The target is a FeoA domain protein from Eubacteriales.

Target sequence: MPLLLAETGTSYTIVRICGSEKIKHYLESLGFIAGTAIVVVSKFNDYFLVNVKGSRIGIGREMAKRVIIR

Starting nanobody, numbered sequentially rather than by an antibody scheme: EVQLVESGGGLVQPGGSLTLSCAASGFISSSDILAWYRQAPGKKRELVAAIYGDGNAFYMDSVKGRFTISRDNAKNSVYLQMNSLRAEDTAVYYCARQRGSNLDDPSWGQGTLVTVSS

Backbone model:
Amino acid sequence: MPLLLAETGTSYTIVRICGSEKIKHYLESLGFIAGTAIVVVSKFNDYFLVNVKGSRIGIGREMAKRVIIR
Amino acid sequence: EVQLVESGGGLVQPGGSLTLSCAASGFISSSDILAWYRQAPGKKRELVAAIYGDGNAFYMDSVKGRFTISRDNAKNSVYLQMNSLRAEDTAVYYCARQRGSNLDDPSWGQGTLVTVSS
């Protein structure tokens, strides 16, 4: 499912990144790699604060649509 | 506060079709995200389909090509057309709404049972 729809505090696993190669390379460079655990720490306005590999990263809703999780 | 009410569940044979409806009784922004989840006995609730404010949709892989989500913003309603139903589609189906601004966790309906059995 898209990360945009994730529940706060639940641990998910990244399945894939959808979108252009530029978007894929960008998100992968931030650590959004298939098989990686991800938790949404908080949501506010159109921003998601996530924990990926122990790092806290802020991403916007359009990027959160492109991160597919399970 | 938003109340979501699902309808249209029932018993259907494999290969059959059903249409689920969900009506909201409170304010729903056109930017809100509407979705269908399902929970089979002994399994975790899973996202089936979602429709965004711009009309784009997401589908789980196992239902892609068989299910269609749609929304009617004027009626504060979301629909799930389910075709080519299989036994593994048997579940309680939940309507969900997530605010398009100030993104909170989803609000949930009460659920409607879909049973696919020969």

Every structure here is predicted, and every verdict on binding is computed from those structures rather than measured.

## Design 1

The binder's Gln98 grazes target Leu5 and Lys43, while its Gly100 backbone hydrogen-bonds to target Arg61. Would isoleucine in place of Gln98 and leucine in place of Gly100 be a step backward?

Prediction: No, a step forward, and both edits stay. Leu100 rests against Arg61, Ile98 brushes Leu5, and binder Asp104 gains a hydrogen bond to target Thr8 and a salt bridge to Lys43. Leucine may help by covering the hydrocarbon stem of arginine.

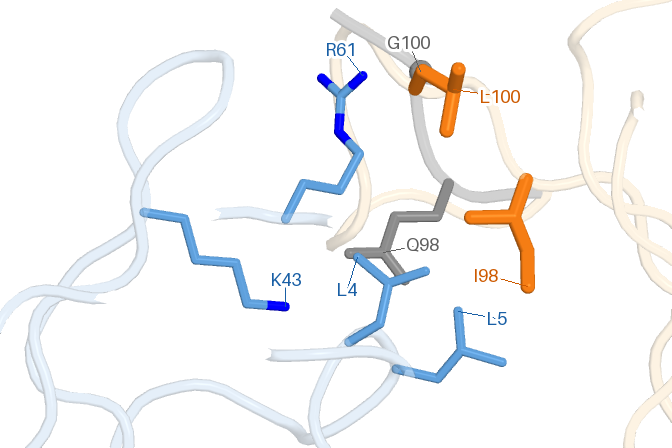
Leu100 and Ile98 near target Leu5, Lys43 and Arg61, with old side chains gray, new ones orange and target residues blue. These views use one predicted model apiece and draw its polar contacts as dashes; the text follows the consensus of the predictions, so the two can differ.

## Design 2

Binder Tyr52 lies against target Leu4 and Lys65, while Asn56 has no steady partner. With phenylalanine in place of Tyr52 and aspartate in place of Asn56, does binding go down?

Prediction: No, it goes up, and both edits carry forward. Phe52 keeps the ring's contacts, Asp56 forms salt bridges with target Lys65 and Arg66, and binder Asp54 also pairs with Lys65. Matching this helix's positive charges probably helps.

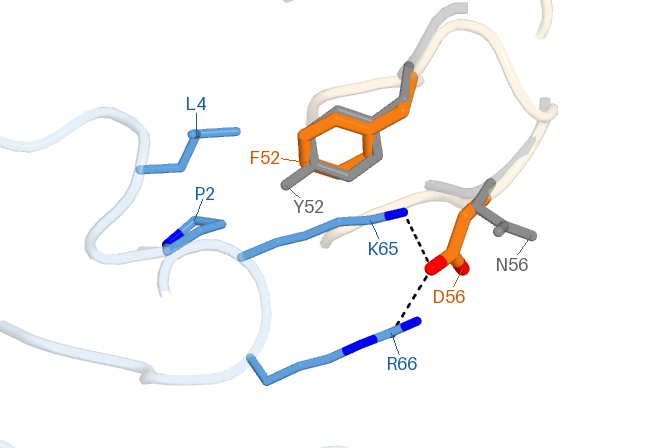
Phe52 and Asp56 beside target Leu4, Lys65 and Arg66.

## Design 3

Binder Leu100 covers target Arg61, and Asp104 holds target Thr8 and Lys43. How do glutamate in place of Leu100 and proline in place of Asp104 rate: helpful, harmful or neutral?

Prediction: Very harmful. No reliable binding arrangement emerges. Proline cannot supply aspartate's salt bridge, which may be part of the trouble.

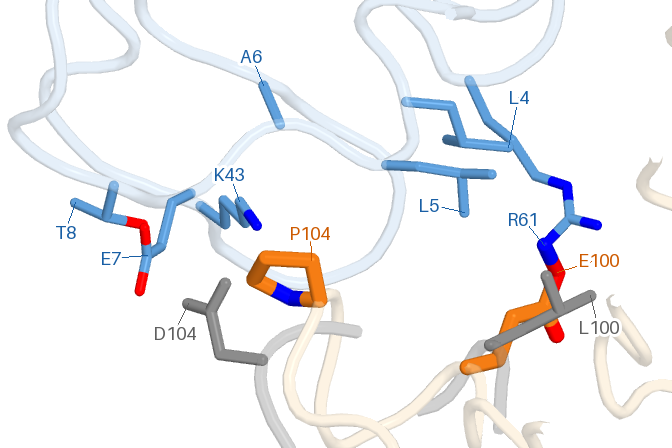
Pro104 and Glu100 with target Thr8, Lys43 and Arg61.

## Design 4

In the best design so far, Asp56 pairs with target Lys65 and Arg66, and Ile98 leans on target Leu5. Are glutamine in place of Asp56 and leucine in place of Ile98 favourable or unfavourable?

Prediction: Strongly unfavourable. The binder cannot be placed with confidence. Losing the negative charge is a plausible cause, though the reshaped side chain at 98 could contribute.

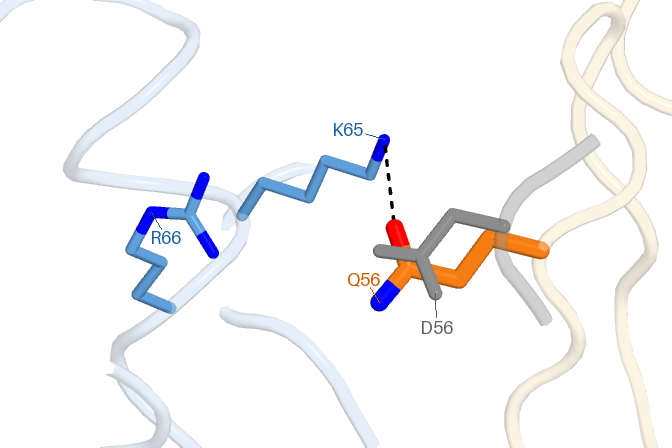
Glutamine in place of Asp56, near target Lys65 and Arg66.

## Design 5

Binder Ile33 skims target Leu4 and Leu5, and Leu100 meets target Arg61. Would threonine in place of Ile33 and histidine in place of Leu100 be a step backward?

Prediction: Yes, binding worsens. His100 hydrogen-bonds to the target backbone at Leu4 and Asn45, but the binder shifts, breaking salt bridges from Asp56 to target Arg66 and from Asp61 to target Arg16. Those losses may outweigh the gains.

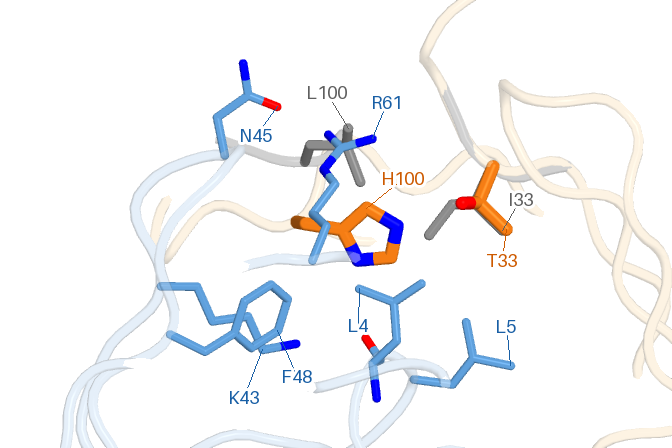
His100 and Thr33 near target Leu4, Asn45 and Arg61, with the old binder laid onto the new pose.

## Design 6

Binder Leu100 touches target Arg61, and Leu103 nestles against target Leu4, Lys43 and Phe48. With isoleucine in place of both Leu100 and Leu103, does binding drop?

Prediction: Yes, it drops. Ile100 still meets Arg61, but Ile103 trades Lys43 and Phe48 for target Leu5. Isoleucine is about as greasy as leucine but branches closer to the backbone, so shape probably matters.

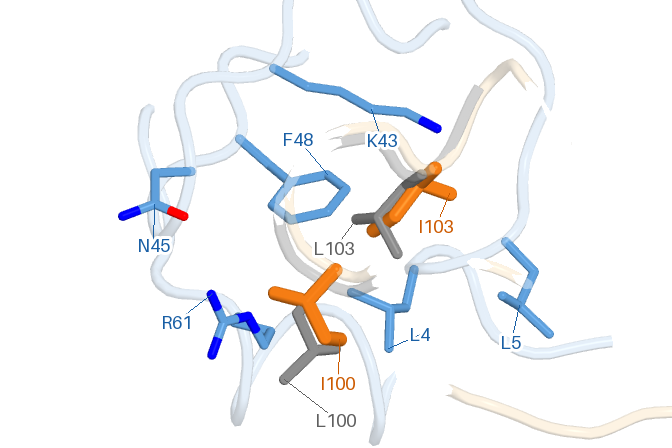
Ile103 and Ile100 among target Leu4, Leu5, Phe48 and Arg61.

## Design 7

Binder Ile33 lightly touches target Leu4 and Leu5, while Asp104 bonds with target Thr8 and Lys43. Do leucine in place of Ile33 and glutamine in place of Asp104 help, hurt or change nothing?

Prediction: They hurt badly. The modelled complex is too uncertain to read, but neutral glutamine would forfeit the salt bridge to Lys43, a possible cause.

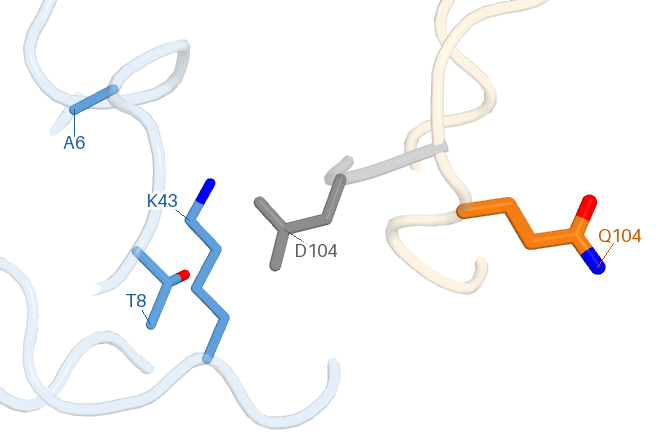
Gln104 near target Thr8 and Lys43, with the variant laid onto the earlier pose.

## Design 8

Binder Asp54 pairs with target Lys65, and Leu103 contacts target Leu4, Lys43 and Phe48. Are leucine in place of Asp54 and phenylalanine in place of Leu103 favourable or unfavourable?

Prediction: Very unfavourable. No convincing complex appears. The missing charge, a ring too bulky for its site, or both could be responsible.

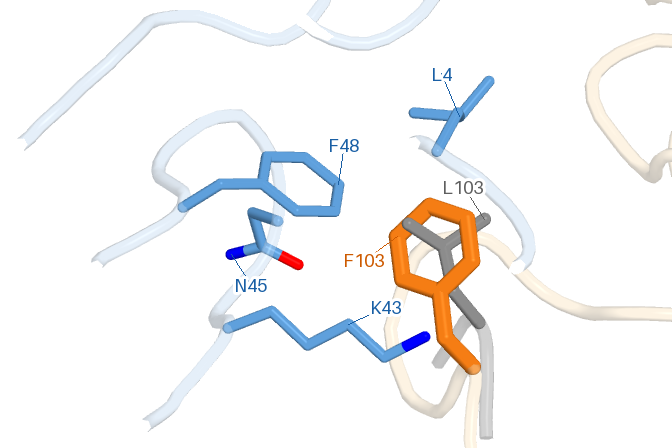
Phenylalanine in place of Leu103, beside target Leu4, Lys43 and Phe48.

## Design 9

The binder still has Leu100 on target Arg61 and Leu103 on target Leu4, Lys43 and Phe48. Would phenylalanine in place of Leu100 and isoleucine in place of Leu103 set it back?

Prediction: Yes, binding weakens. Both positions keep their partners, and Phe100 adds Leu4, so the local contacts don't explain it. Farther away, binder Asp56 loses its salt bridge to target Arg66, which may matter.

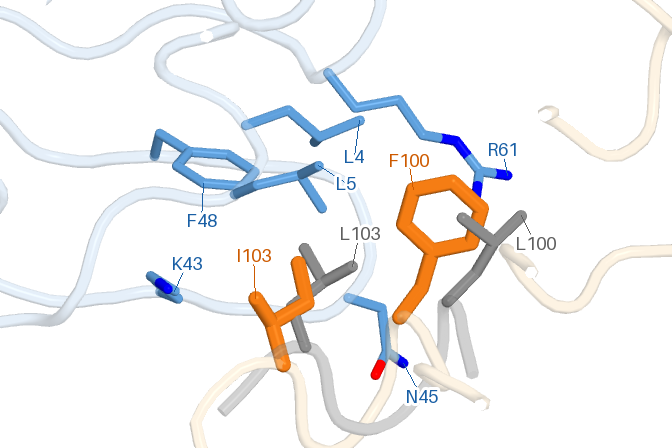
Ile103 and Phe100 with target Leu4, Lys43, Phe48 and Arg61.

## Design 10

Binder Ile33 grazes target Leu4 and Leu5, and Phe52 sits against target Leu4 and Lys65. With asparagine in place of Ile33 and tyrosine in place of Phe52, does binding fall?

Prediction: Yes, steeply. The binder's placement becomes uncertain. A polar asparagine may suit the target's leucines poorly, though this design cannot separate the edits.

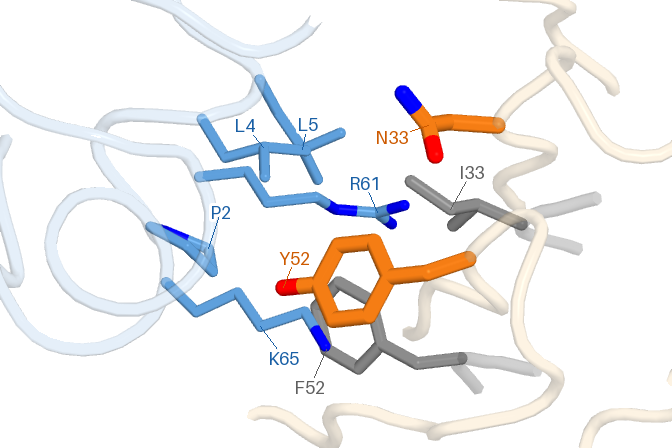
Tyr52 and Asn33 near target Leu4, Leu5 and Lys65.

## Design 11

Binder Asp56 bridges to target Lys65 and Arg66, and Ile98 rests on target Leu5. How do glutamate in place of Asp56 and serine in place of Ile98 rate: helpful, harmful or neutral?

Prediction: Helpful, making this the best design so far. Glu56 keeps those salt bridges despite approaching the like-charged target Glu62. Ser98 only brushes Leu5, but binder Ile33 closes in on it. Glutamate's longer reach may help, though the contacts show no clear cause.

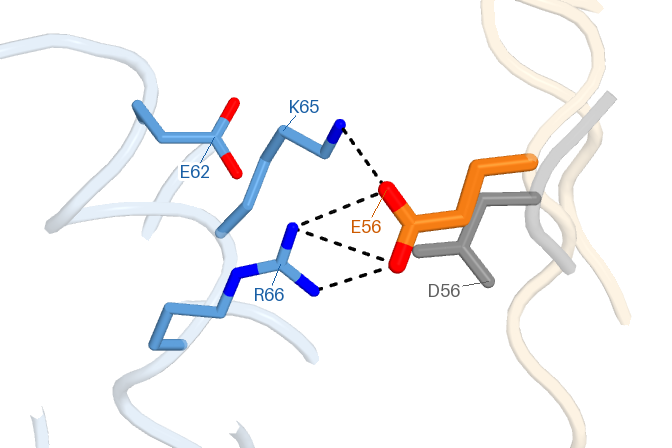
Glutamate in place of Asp56, beside target Glu62, Lys65 and Arg66.

## Design 12

Binder Ser98 skims target Leu5, and Leu103 lies against target Leu4. Are arginine in place of Ser98 and threonine in place of Leu103 favourable or unfavourable?

Prediction: Strongly unfavourable. Arg98 presses against Leu5 and hydrogen-bonds to its backbone, but Thr103 makes no lasting contact, and binder Asp104 loses its hydrogen bond to target Thr8. Threonine may be too short and polar for leucine's job.

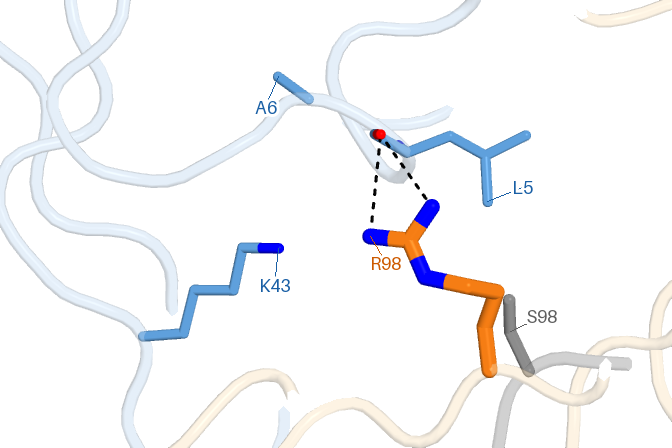
Arginine in place of Ser98, near target Leu5, Ala6 and Lys43.

## Design 13

Binder Ile33 now sits against target Leu4 and Leu5, and Leu100 against target Arg61. Would aspartate in place of Ile33 and tyrosine in place of Leu100 be a step backward?

Prediction: Yes, a large one. Arg61 gains a salt bridge from Asp33 and a hydrogen bond from Tyr100, but binder positions 33 and 103 no longer cover Leu4. The polar bonds apparently cannot repay the lost hydrophobic contact.

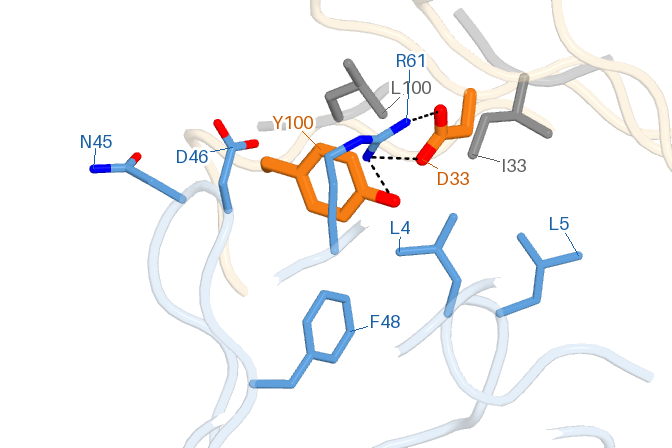
Tyr100 and Asp33 with target Leu4, Leu5 and Arg61.

## Design 14

Binder Phe52 contacts target Leu4 and Lys65, while Ser98 hardly reaches target Leu5. With tyrosine in place of Phe52 and phenylalanine in place of Ser98, does binding go down?

Prediction: No, it rises, and both edits are kept. Tyr52 holds the same partners, Phe98 settles onto Leu5, and binder Leu47 reaches target Pro2. Fuller hydrophobic cover is a likely reason. The result also points to Asn33 as the problem in design 10.

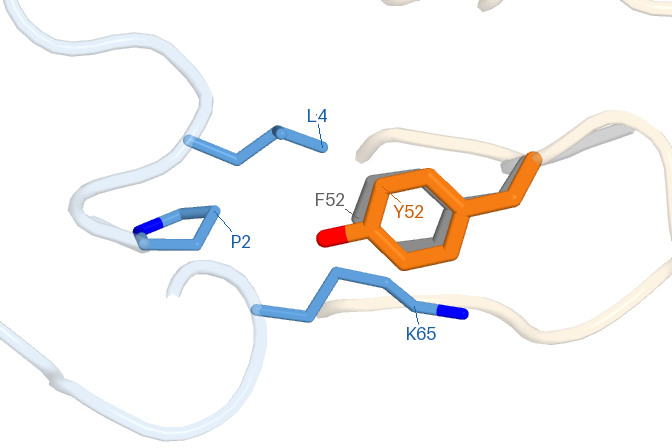
Tyrosine in place of Phe52, beside target Pro2, Leu4 and Lys65.

## Design 15

Binder Tyr52 leans on target Leu4 and Lys65, and Leu100 on target Arg61. Do aspartate in place of Tyr52 and glutamate in place of Leu100 help, hurt or change nothing?

Prediction: They hurt a great deal. Asp52 pairs with Lys65, but binder Asp54 loses that pairing, and Glu100 lands near target Asp46. Lost packing and repulsion between acids probably both count.

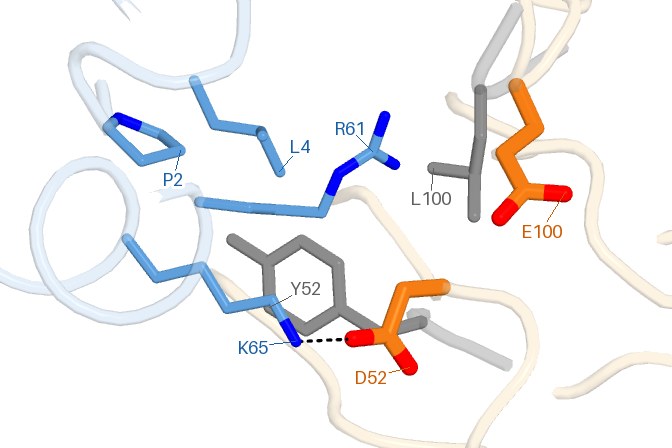
Asp52 and Glu100 near target Leu4, Arg61 and Lys65.

## Design 16

Binder Leu100 covers target Arg61, and Asp104 engages target Thr8 and Lys43. Are glycine in place of Leu100 and serine in place of Asp104 favourable or unfavourable?

Prediction: Very unfavourable. Gly100 offers Arg61 only a backbone hydrogen bond, and Ser104 scarcely reaches Thr8 or Lys43. Giving up both the packing and the salt bridge likely explains the fall.

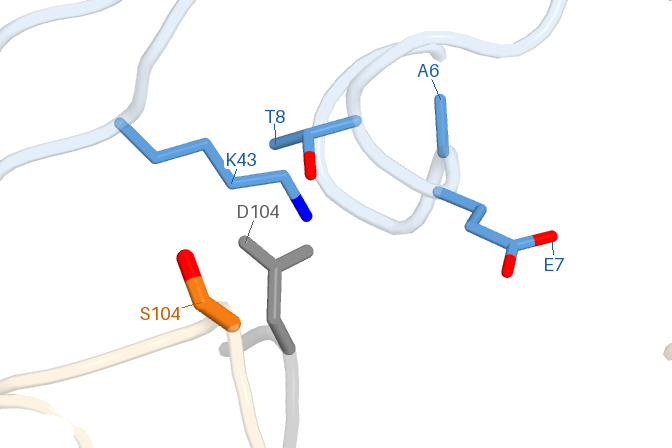
Serine in place of Asp104, near target Thr8 and Lys43.

## Design 17

Binder Tyr52 rests on target Leu4 and Lys65, and Asp54 pairs with that lysine. Would arginine in place of Tyr52 and asparagine in place of Asp54 be a step backward?

Prediction: Yes, binding worsens sharply. No dependable arrangement is found. Adding a positive charge while removing a negative one beside Lys65 plausibly turns attraction into repulsion.

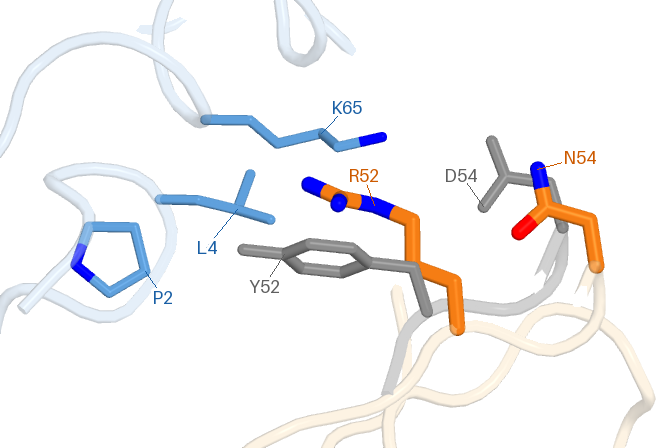
Arg52 and Asn54 near target Leu4 and Lys65, with the variant laid onto the earlier pose.

## What this target wants

Design 14 is the best overall, with predicted binding far better than the start's. It carries glutamate in place of Asn56, phenylalanine in place of Gln98 and leucine in place of Gly100.

Final sequence: EVQLVESGGGLVQPGGSLTLSCAASGFISSSDILAWYRQAPGKKRELVAAIYGDGEAFYMDSVKGRFTISRDNAKNSVYLQMNSLRAEDTAVYYCARFRLSNLDDPSWGQGTLVTVSS

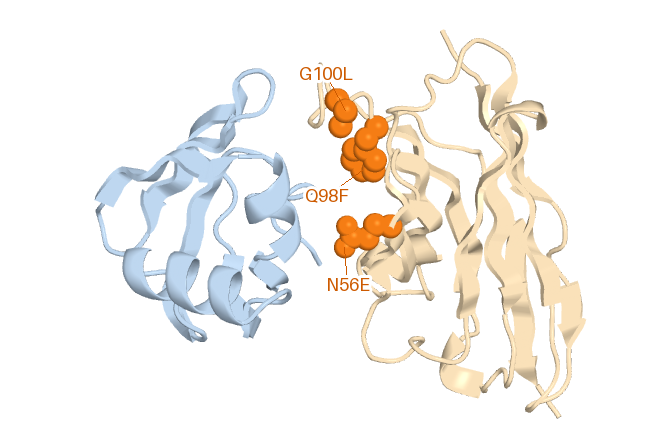
The final complex, with the target pale blue, the binder pale orange and side chains that differ from the start as orange spheres.

Edits came in pairs, so each position's role is inferred. The predictions favour hydrophobic cover for the target's N-terminal stretch: binder Leu47 and Phe58 on Met1 and Pro2, and binder Ile33, Leu103 and an aromatic ring at 52 on Leu4. Phenylalanine at 98 suits target Leu5, though smaller residues also appear there in improved designs. Leucine is the preferred partner for target Arg61 at position 100.

Around that patch, they favour acids facing the target's positive residues: Asp54 for Lys65, aspartate or glutamate at 56 for Lys65 and Arg66, Asp104 for Lys43, and the unedited Asp61 for Arg16.

They disfavour neutralising the acids at 54, 56 or 104, putting polar residues at 33 or charges at 52 or 100, and reshaping the leucines at 100 and 103. In these models, a new hydrogen bond or salt bridge is a poor trade when it costs the packing on target Leu4 or an established charge pair.